# Fitting a Nanobody to a STAS-like Domain, One Swap at a Time

The target was a STAS-like domain-containing protein from Ruminococcus, and the binder was a nanobody of 125 residues. Nothing in this talk was measured: the structures were predicted, and each verdict on binding came from how a structure prediction model rated that variant's interface.

Target sequence: MNENTTNIIVKDYINKTQAITTADAEIIFKVISSIFDKSENVKLDFSDLNLVLSCFLNRAVGDLYGKYSNDFIKEHLSFSNVTDSDAIILKNVVDRAKDYYKDEDKAKERLKEAFNDD

Starting nanobody: QVQLQESGGGLVQAGGSLRLSCAASGGTSSLNLMGWFRQAPGKEREFVAASRIGSGNTYYADSVRGRFTISRDNAKNTVYLEMNSLKPEDTAVYYCAATERKELLDFLLGRNNFWGQGTQVTVSS

Structure prediction before any mutation:
Amino acid sequence: MNENTTNIIVKDYINKTQAITTADAEIIFKVISSIFDKSENVKLDFSDLNLVLSCFLNRAVGDLYGKYSNDFIKEHLSFSNVTDSDAIILKNVVDRAKDYYKDEDKAKERLKEAFNDD
Amino acid sequence: QVQLQESGGGLVQAGGSLRLSCAASGGTSSLNLMGWFRQAPGKEREFVAASRIGSGNTYYADSVRGRFTISRDNAKNTVYLEMNSLKPEDTAVYYCAATERKELLDFLLGRNNFWGQGTQVTVSS
Repeated sequence: MNENTTNIIVKDYINKTQAITTADAEIIFKVISSIFDKSENVKLDFSDLNLVLSCFLNRAVGDLYGKYSNDFIKEHLSFSNVTDSDAIILKNVVDRAKDYYKDEDKAKERLKEAFNDD
Repeated sequence: QVQLQESGGGLVQAGGSLRLSCAASGGTSSLNLMGWFRQAPGKEREFVAASRIGSGNTYYADSVRGRFTISRDNAKNTVYLEMNSLKPEDTAVYYCAATERKELLDFLLGRNNFWGQGTQVTVSS
């Protein structure tokens, strides 16, 4: 168990029990990012959520893979109280995000090589 | 210490079937999930299927849904993976996994899993 772990209860931050919109996901993404920028840990707590959609998870969690390395996220992000059905959705979101941002990095590298021949 | 032993791997033609077995021993009363992962050459280990001990609920990766079936013999602490309609893309080392963690997500992410040694499955075209 890491020291300096912030427990983010999702329903408390979005003030509702349905995690469905990207606007609400933005709240979670920004709080996680602010903690990660201090190299501290987050536990994302799914207590009392009635519905969780992949679009919410893509923005709140998936997009983290565009800002932080896979190893950093593995070390600093944990989850609690995730139902079995939500776990499958989250796993798919994470796997797709890793692939997406891996391909994006390759595209950025090719653009840098094309423009930065110096 | 929980120990997992896989068996049943082998060579099969595309469209064929195999049945894998995984026997668990040593401290198995605290297990919450058992299942299967696989690793193809040059790829990361990926989830295949899981069964929740107790409820018997099952979960599958999208790539195997409808073709693979996980089942469990509680009396023998053994899980099975029935693999049908096999494709060359299913070629991998198949690992049995188990966890004492309650959360399915921890199992899917490979956190604190017990692992078997693996059994090779090869699907020829």

Residues were numbered straight along each chain, so the nanobody numbers follow no antibody scheme.

In the starting model, the nanobody sat on a patch made of a helix, a neighboring strand and the loop between them. The target's Asp84, Ala87, Ile88, Leu90 and Lys91 came from the helix, Leu77 and Phe79 from the strand, and Asn81 and Val82 from the loop. That gave the patch a greasy middle with charged and polar groups around it.

Two binder loops did most of the work. From CDR2, Arg52 formed a salt bridge with the target's Asp84, while Tyr59 hydrogen-bonded to Asp84 and packed against Asp84 and Ile88. From CDR3, Leu104 lay against Asp84, Ala87 and Ile88; Leu105 reached Phe79, Val82, Ala87 and Leu90; and Leu108 covered Ala87, Ile88 and Lys91. At the two ends of that loop, the side chains of Glu103 and Arg111 hydrogen-bonded to the target's backbone, at Asn81 and Leu77 respectively.

Each step below altered the best design so far, which I call the parent. Try guessing each result from the swap in the heading.

## 1. Leu104Met + Leu108Phe

The Leu104Met + Leu108Phe mutant was predicted to bind the target less avidly than the parent, so the parent stayed. Both swaps were in CDR3. Met104 kept its contacts with the target's Asp84 and Ala87 but lost Ile88, while Phe108 touched the same three residues as the leucine before it. Elsewhere, Arg111 lost its hydrogen bond to the backbone of Leu77. The binder's Phe47 picked up Ile88, and Asp62 gained hydrogen bonds to Asn92. The new contacts evidently did not make up the difference in the model, but with two swaps made together, the loss could not be assigned to either.

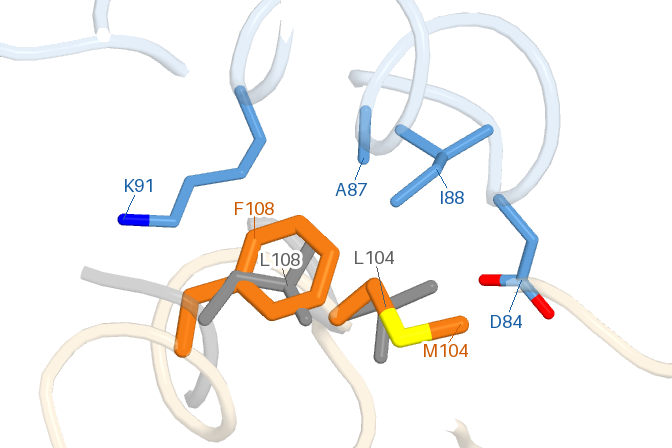
Leu104Met + Leu108Phe in close-up, with the old side chains in gray, the new ones in orange and the target's Asp84, Ala87, Ile88 and Lys91 in blue. Throughout, dashed lines are the polar contacts of just the one model drawn; the discussion ignores those that don't recur across predictions.

## 2. Leu104Pro + Leu105Val

The binder with Leu104Pro + Leu105Val was a far weaker predicted hit than the parent, and it was dropped. Pro104 held on to Asp84 alone, giving up Ala87 and Ile88. Val105 still met Phe79 and Ala87 but no longer reached Val82 or Leu90. The binder's Phe47 moved onto Ile88 and Lys91, and Leu109 also found Lys91. A likely reason for the fall is size: both new side chains are smaller than leucine and covered less of the greasy surface. How much each swap cost remained open.

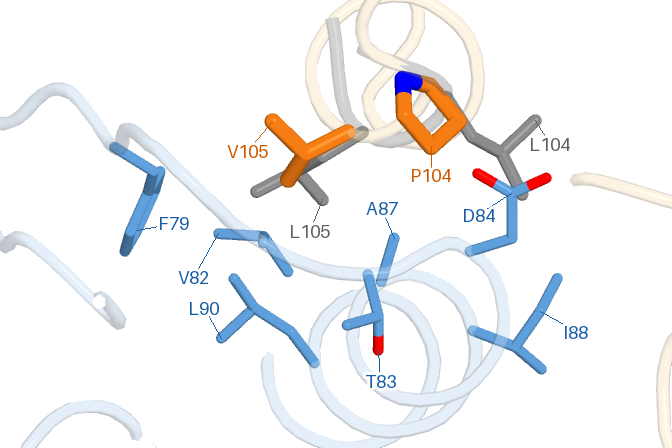
Leu104Pro + Leu105Val in close-up, with the target's Phe79, Val82, Thr83, Asp84, Ala87, Ile88 and Leu90.

## 3. Leu108Phe

The predicted grip of the Leu108Phe variant on the target loosened, and the parent stayed. This was one half of step 1, now on its own. Phe108 packed against Ala87, Ile88 and Lys91, exactly the residues Leu108 had touched, so the list of contacts does not explain the loss. Perhaps the larger aromatic ring fitted the same spot less comfortably. The step did show that Phe108 was unfavorable by itself in the model, while leaving Met104's share in step 1 unknown.

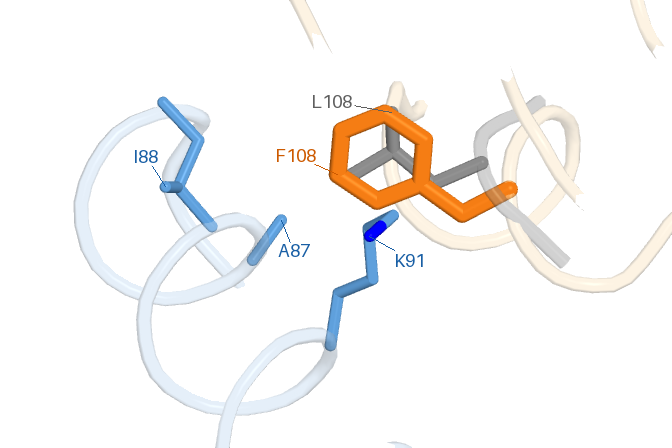
Leu108Phe in close-up, with the target's Ala87, Ile88 and Lys91.

## 4. Leu108Gly

The predicted interface for Leu108Gly was likely much worse than the parent's, so this swap went no further. Glycine has no side chain to offer, and Gly108 made no lasting contact with the target. The whole binder also shifted in the model. Arg111 lost its hydrogen bond at Leu77, while framework residues met a different part of the target: the backbone of Gly42 hydrogen-bonded to Lys102, Lys43 paired with Asp99, and Glu46 came close to Asp95, a clash of like charges. The simplest inference is that losing leucine's greasy bulk removed something the original placement needed.

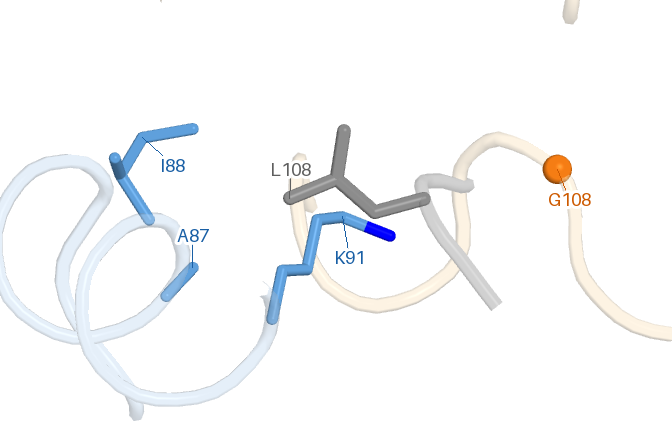
Leu108Gly in close-up, with the target's Ala87, Ile88 and Lys91.

## 5. Glu103Leu + Leu108Phe

The Glu103Leu + Leu108Phe mutant was predicted to bind the target far less avidly than the parent, which was kept. At position 103, the hydrogen bond to the backbone of Asn81 disappeared, and the new leucine only grazed Phe79 and Val82. Phe108 again covered Ala87, Ile88 and Lys91, and the binder's Phe47 gained Lys91. Phe108 alone had brought a smaller loss in step 3, so Leu103 probably did not help in this setting, where it gave up a polar contact for very little greasy contact.

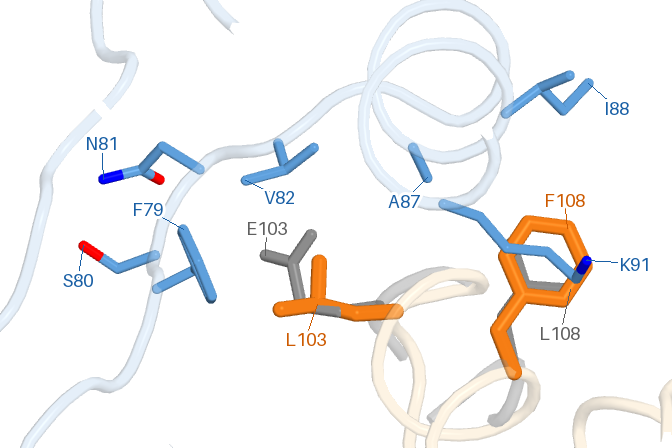
Glu103Leu + Leu108Phe in close-up, with the target's Phe79, Ser80, Asn81, Val82, Ala87, Ile88 and Lys91.

## 6. Leu105Asp

The binder with Leu105Asp was a far weaker predicted hit than the parent, and the swap was discarded. Leu105 had been nestled among the target's Phe79, Val82, Ala87 and Leu90. With aspartate there, the model could not settle on a reliable placement, so any new contacts cannot be trusted. The likely reason is polarity: a negative charge is a poor match for four greasy neighbors.

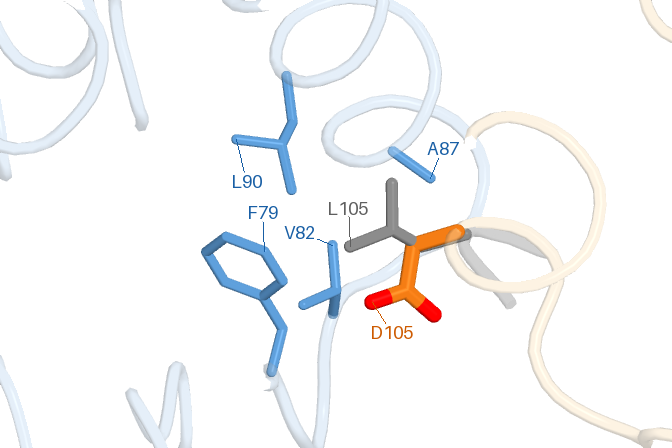
Leu105Asp in close-up, with the target's Phe79, Val82, Ala87 and Leu90.

## 7. Leu33Phe + Asn112Tyr

The predicted grip of the Leu33Phe + Asn112Tyr variant on the target tightened, and it became the new parent with both swaps carried forward. Position 33 lies in CDR1 and position 112 late in CDR3. Neither residue had a steady contact with the target before or after. Around them, Arg111 gained packing against Lys74, while Tyr59 lost its contact with Ile88. Those small trades do not clearly explain the gain. Any benefit may have come from within the nanobody, and the two swaps were never separated.

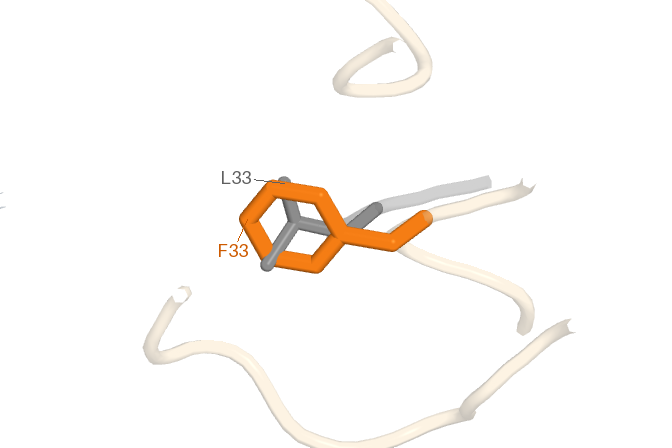
Leu33Phe in close-up, with no target residue near enough to be drawn.

## 8. Asn32Lys

The predicted interface for Asn32Lys was likely equal to the parent's, so the parent was left alone. This CDR1 residue had no steady contact with the target as asparagine and none as lysine. The added positive charge apparently found no partner, which fits the flat result.

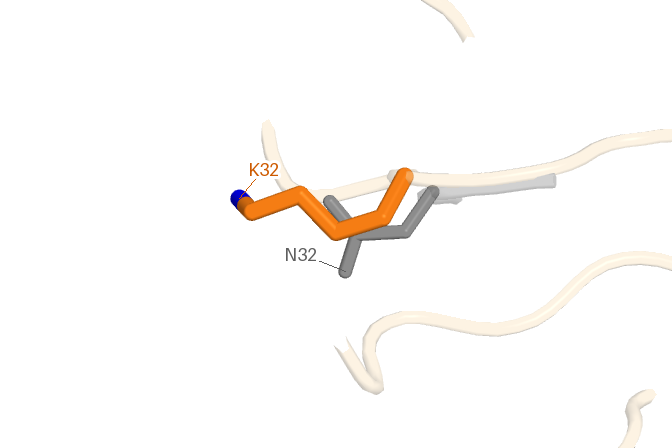
Asn32Lys in close-up, with no target residue near enough to be drawn.

## 9. Leu108Asp

The Leu108Asp mutant was predicted to bind the target far less avidly than the parent, and it was not kept. In the parent, the side chain of Leu108 packed against Ala87, Ile88 and Lys91, and its backbone hydrogen-bonded to Lys91. With aspartate, no trustworthy placement emerged. The presence of Lys91 might have suggested an acid here, but a charged side chain probably suited Ala87 and Ile88 badly.

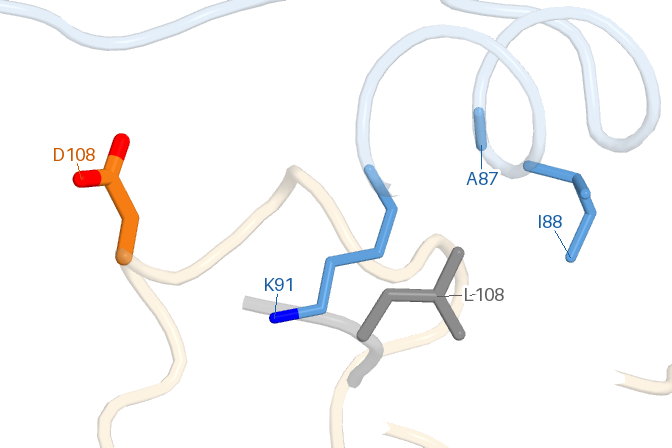
Leu108Asp in close-up, laid onto the earlier design's pose, with the target's Ala87, Ile88 and Lys91.

## 10. Arg111Asn

The binder with Arg111Asn was a predicted hit comparable to the parent, which remained in place. Arg111 had packed against the target's Lys74, and its side chain had hydrogen-bonded to the backbone of Leu77. Asn111 kept the first contact and lost the second. The inference is that this hydrogen bond counted for little in the model.

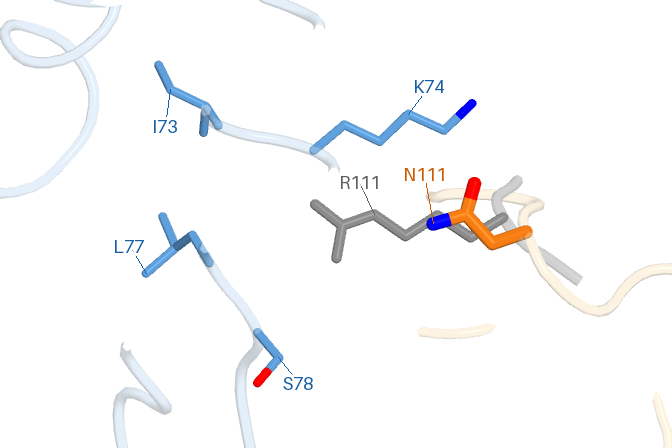
Arg111Asn in close-up, with the target's Ile73, Lys74, Leu77 and Ser78.

## 11. Ser29Phe

The predicted grip of the Ser29Phe variant on the target neither tightened nor loosened, and the parent stayed. Position 29, in CDR1, made no steady contact with either side chain. A large aromatic group was probably of no use with no target surface in reach.

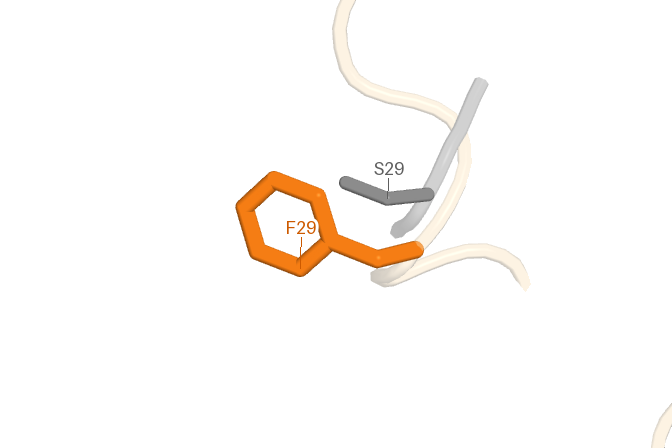
Ser29Phe in close-up, with no target residue near enough to be drawn.

## 12. Leu109Pro

The predicted interface for Leu109Pro was likely much worse than the parent's, so the swap was rejected. Leu109 had packed against the target's Phe79. With proline, the model lost any confident placement. One missing contact seems too little to account for so large a fall. Proline also restricts the chain it sits in, which may have disturbed the loop, though the contacts cannot confirm that.

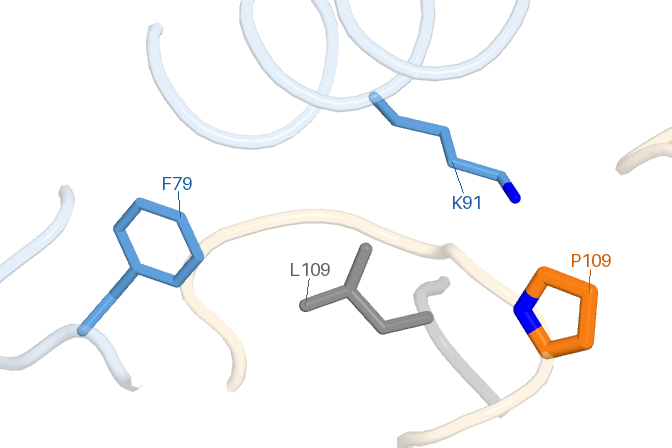
Leu109Pro in close-up, laid onto the earlier design's pose, with the target's Phe79 and Lys91.

## 13. Asn113His

The Asn113His mutant was predicted to bind the target just as the parent did, so nothing changed. Position 113 is near the end of CDR3, and neither asparagine nor histidine had a steady contact with the target. One polar side chain had replaced another away from the surface, in keeping with the level result.

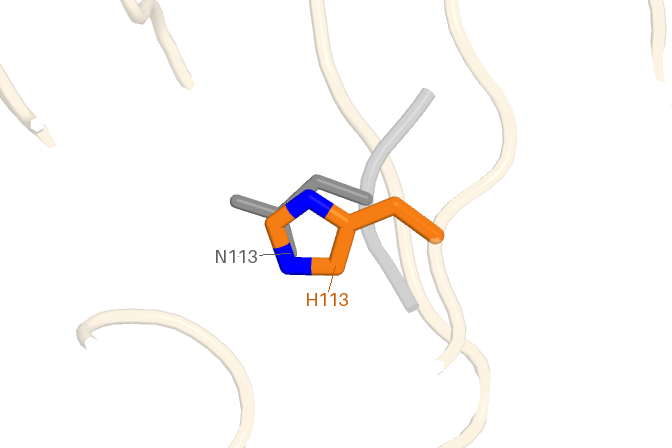
Asn113His in close-up, with no target residue near enough to be drawn.

## 14. Glu103Leu

The binder with Glu103Leu was a stronger predicted hit than the parent, and it took over as the new parent. By this point Glu103 was only brushing Ser80, Asn81 and Val82. Leu103 packed properly against Phe79 and Val82, and a greasy side chain plausibly suited those two better than a charged one. In step 5 the same swap had come with Phe108, in an earlier parent, and had made only glancing contact. Its value therefore seemed to depend on its surroundings.

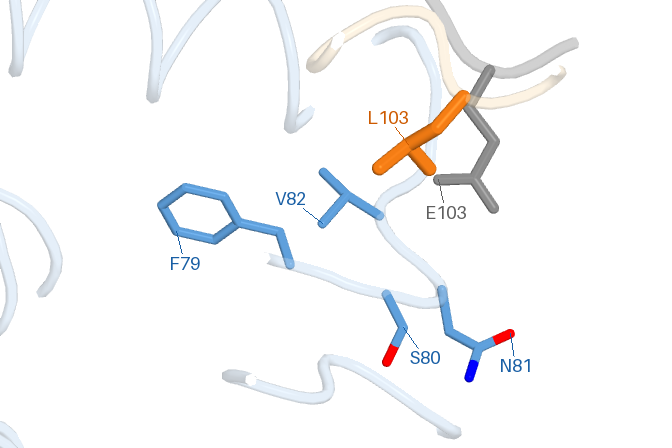
Glu103Leu in close-up, with the target's Phe79, Ser80, Asn81 and Val82.

## 15. Ser29Gly

The predicted grip of the Ser29Gly variant on the target neither tightened nor loosened, and the parent was retained. Glycine, like serine, had no steady contact with the target. Together with step 11, this suggested that side-chain size at position 29 mattered little to the prediction.

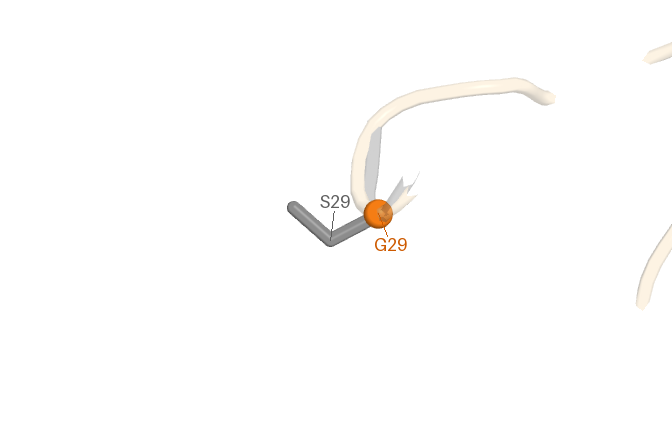
Ser29Gly in close-up, with no target residue near enough to be drawn.

## 16. Asn113Leu

The predicted interface for Asn113Leu was likely better than the parent's, and the swap was carried forward in a new parent. Leu113 made no steady contact with the target, just as Asn113 had made none, so the contacts do not explain the gain. Histidine had made no difference here. A greasy side chain may have helped the nanobody hold its own loop, but that is a guess.

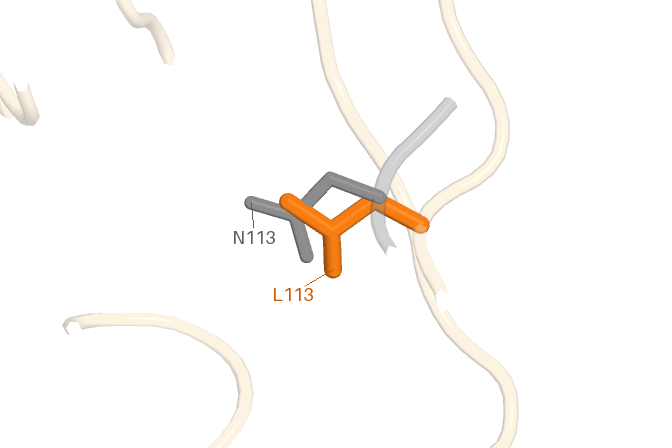
Asn113Leu in close-up, with no target residue near enough to be drawn.

## 17. Leu105Phe

The Leu105Phe mutant was predicted to bind the target less avidly than the parent, which stayed. Phe105 kept Phe79, Ala87 and Leu90, lost Val82 and gained Lys91. Arg111 also packed against Lys74. Phenylalanine is greasy too, so polarity was not the issue; its larger ring was probably a poorer fit among these neighbors.

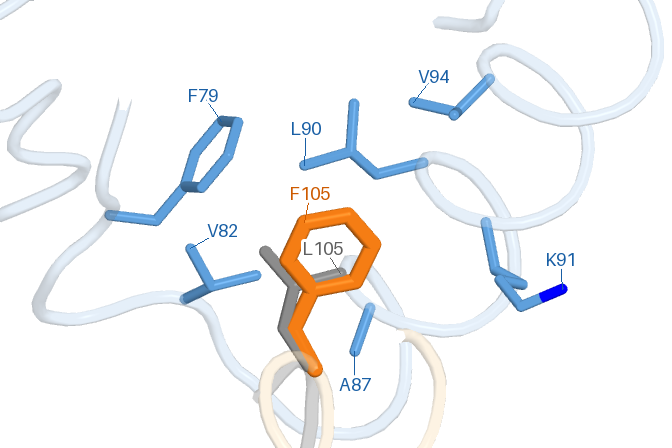
Leu105Phe in close-up, with the target's Phe79, Val82, Ala87, Leu90, Lys91 and Val94.

## 18. Leu104Ile

The binder with Leu104Ile was a weaker predicted hit than the parent, so leucine stayed. Leu104 had packed against Asp84 and Ala87, and Ile104 kept only Asp84. The two side chains are equally greasy and equal in size but differ in shape, and that difference probably cost the contact with Ala87.

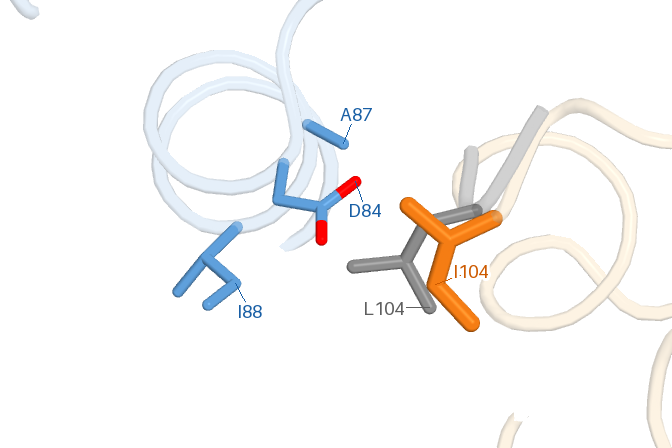
Leu104Ile in close-up, with the target's Asp84, Ala87 and Ile88.

## The design that came out on top

The best design was the parent left standing after step 18. It carried Leu33Phe, Asn112Tyr, Glu103Leu and Asn113Leu, and was predicted to bind far better than the starting nanobody.

Final nanobody: QVQLQESGGGLVQAGGSLRLSCAASGGTSSLNFMGWFRQAPGKEREFVAASRIGSGNTYYADSVRGRFTISRDNAKNTVYLEMNSLKPEDTAVYYCAATERKLLLDFLLGRYLFWGQGTQVTVSS

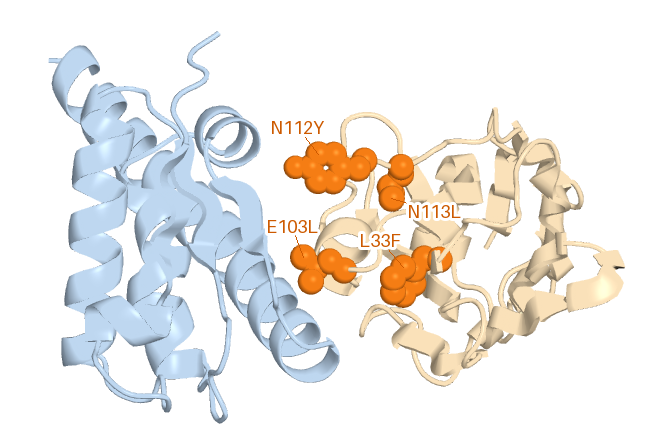
The whole final complex, with the target in pale blue, the binder in pale orange and the side chains that differ from the start shown as orange spheres.

Its interface was modelled with confidence, though whether it binds in reality is unknown. Arg52 and Tyr59 still held Asp84, and Leu103 now joined the row of CDR3 leucines on the greasy patch.

## What this target wants from a binder

The predictions favored leucine in the middle of CDR3. At position 105, facing Phe79, Val82, Ala87 and Leu90, aspartate was far worse and phenylalanine worse; valine also failed, though only alongside Pro104. At 108, over Ala87, Ile88 and Lys91, phenylalanine was worse, and glycine and aspartate far worse. At 104, beside Asp84 and Ala87, isoleucine was worse, while methionine and proline were tried only in losing pairs. The shared lesson is to keep these side chains greasy and leucine-shaped, and to avoid charge, lost bulk and oversized rings.

Position 109, against Phe79, did not tolerate proline, the only replacement tried. Position 103 favored leucine over Phe79 and Val82 in the later parent, but not when paired with Phe108 earlier. Arg52 and Tyr59 appeared to anchor Asp84 through charge and hydrogen bonding, and keeping them is sensible, though neither was tested.

Away from the contact surface, positions 29 and 32 accepted what was tried without gain, and Arg111 could become asparagine at no predicted cost. Leucine at 113 and the pair Phe33 and Tyr112 were favored without touching the target, so residues behind the interface deserve attention too, even when the contacts cannot say why.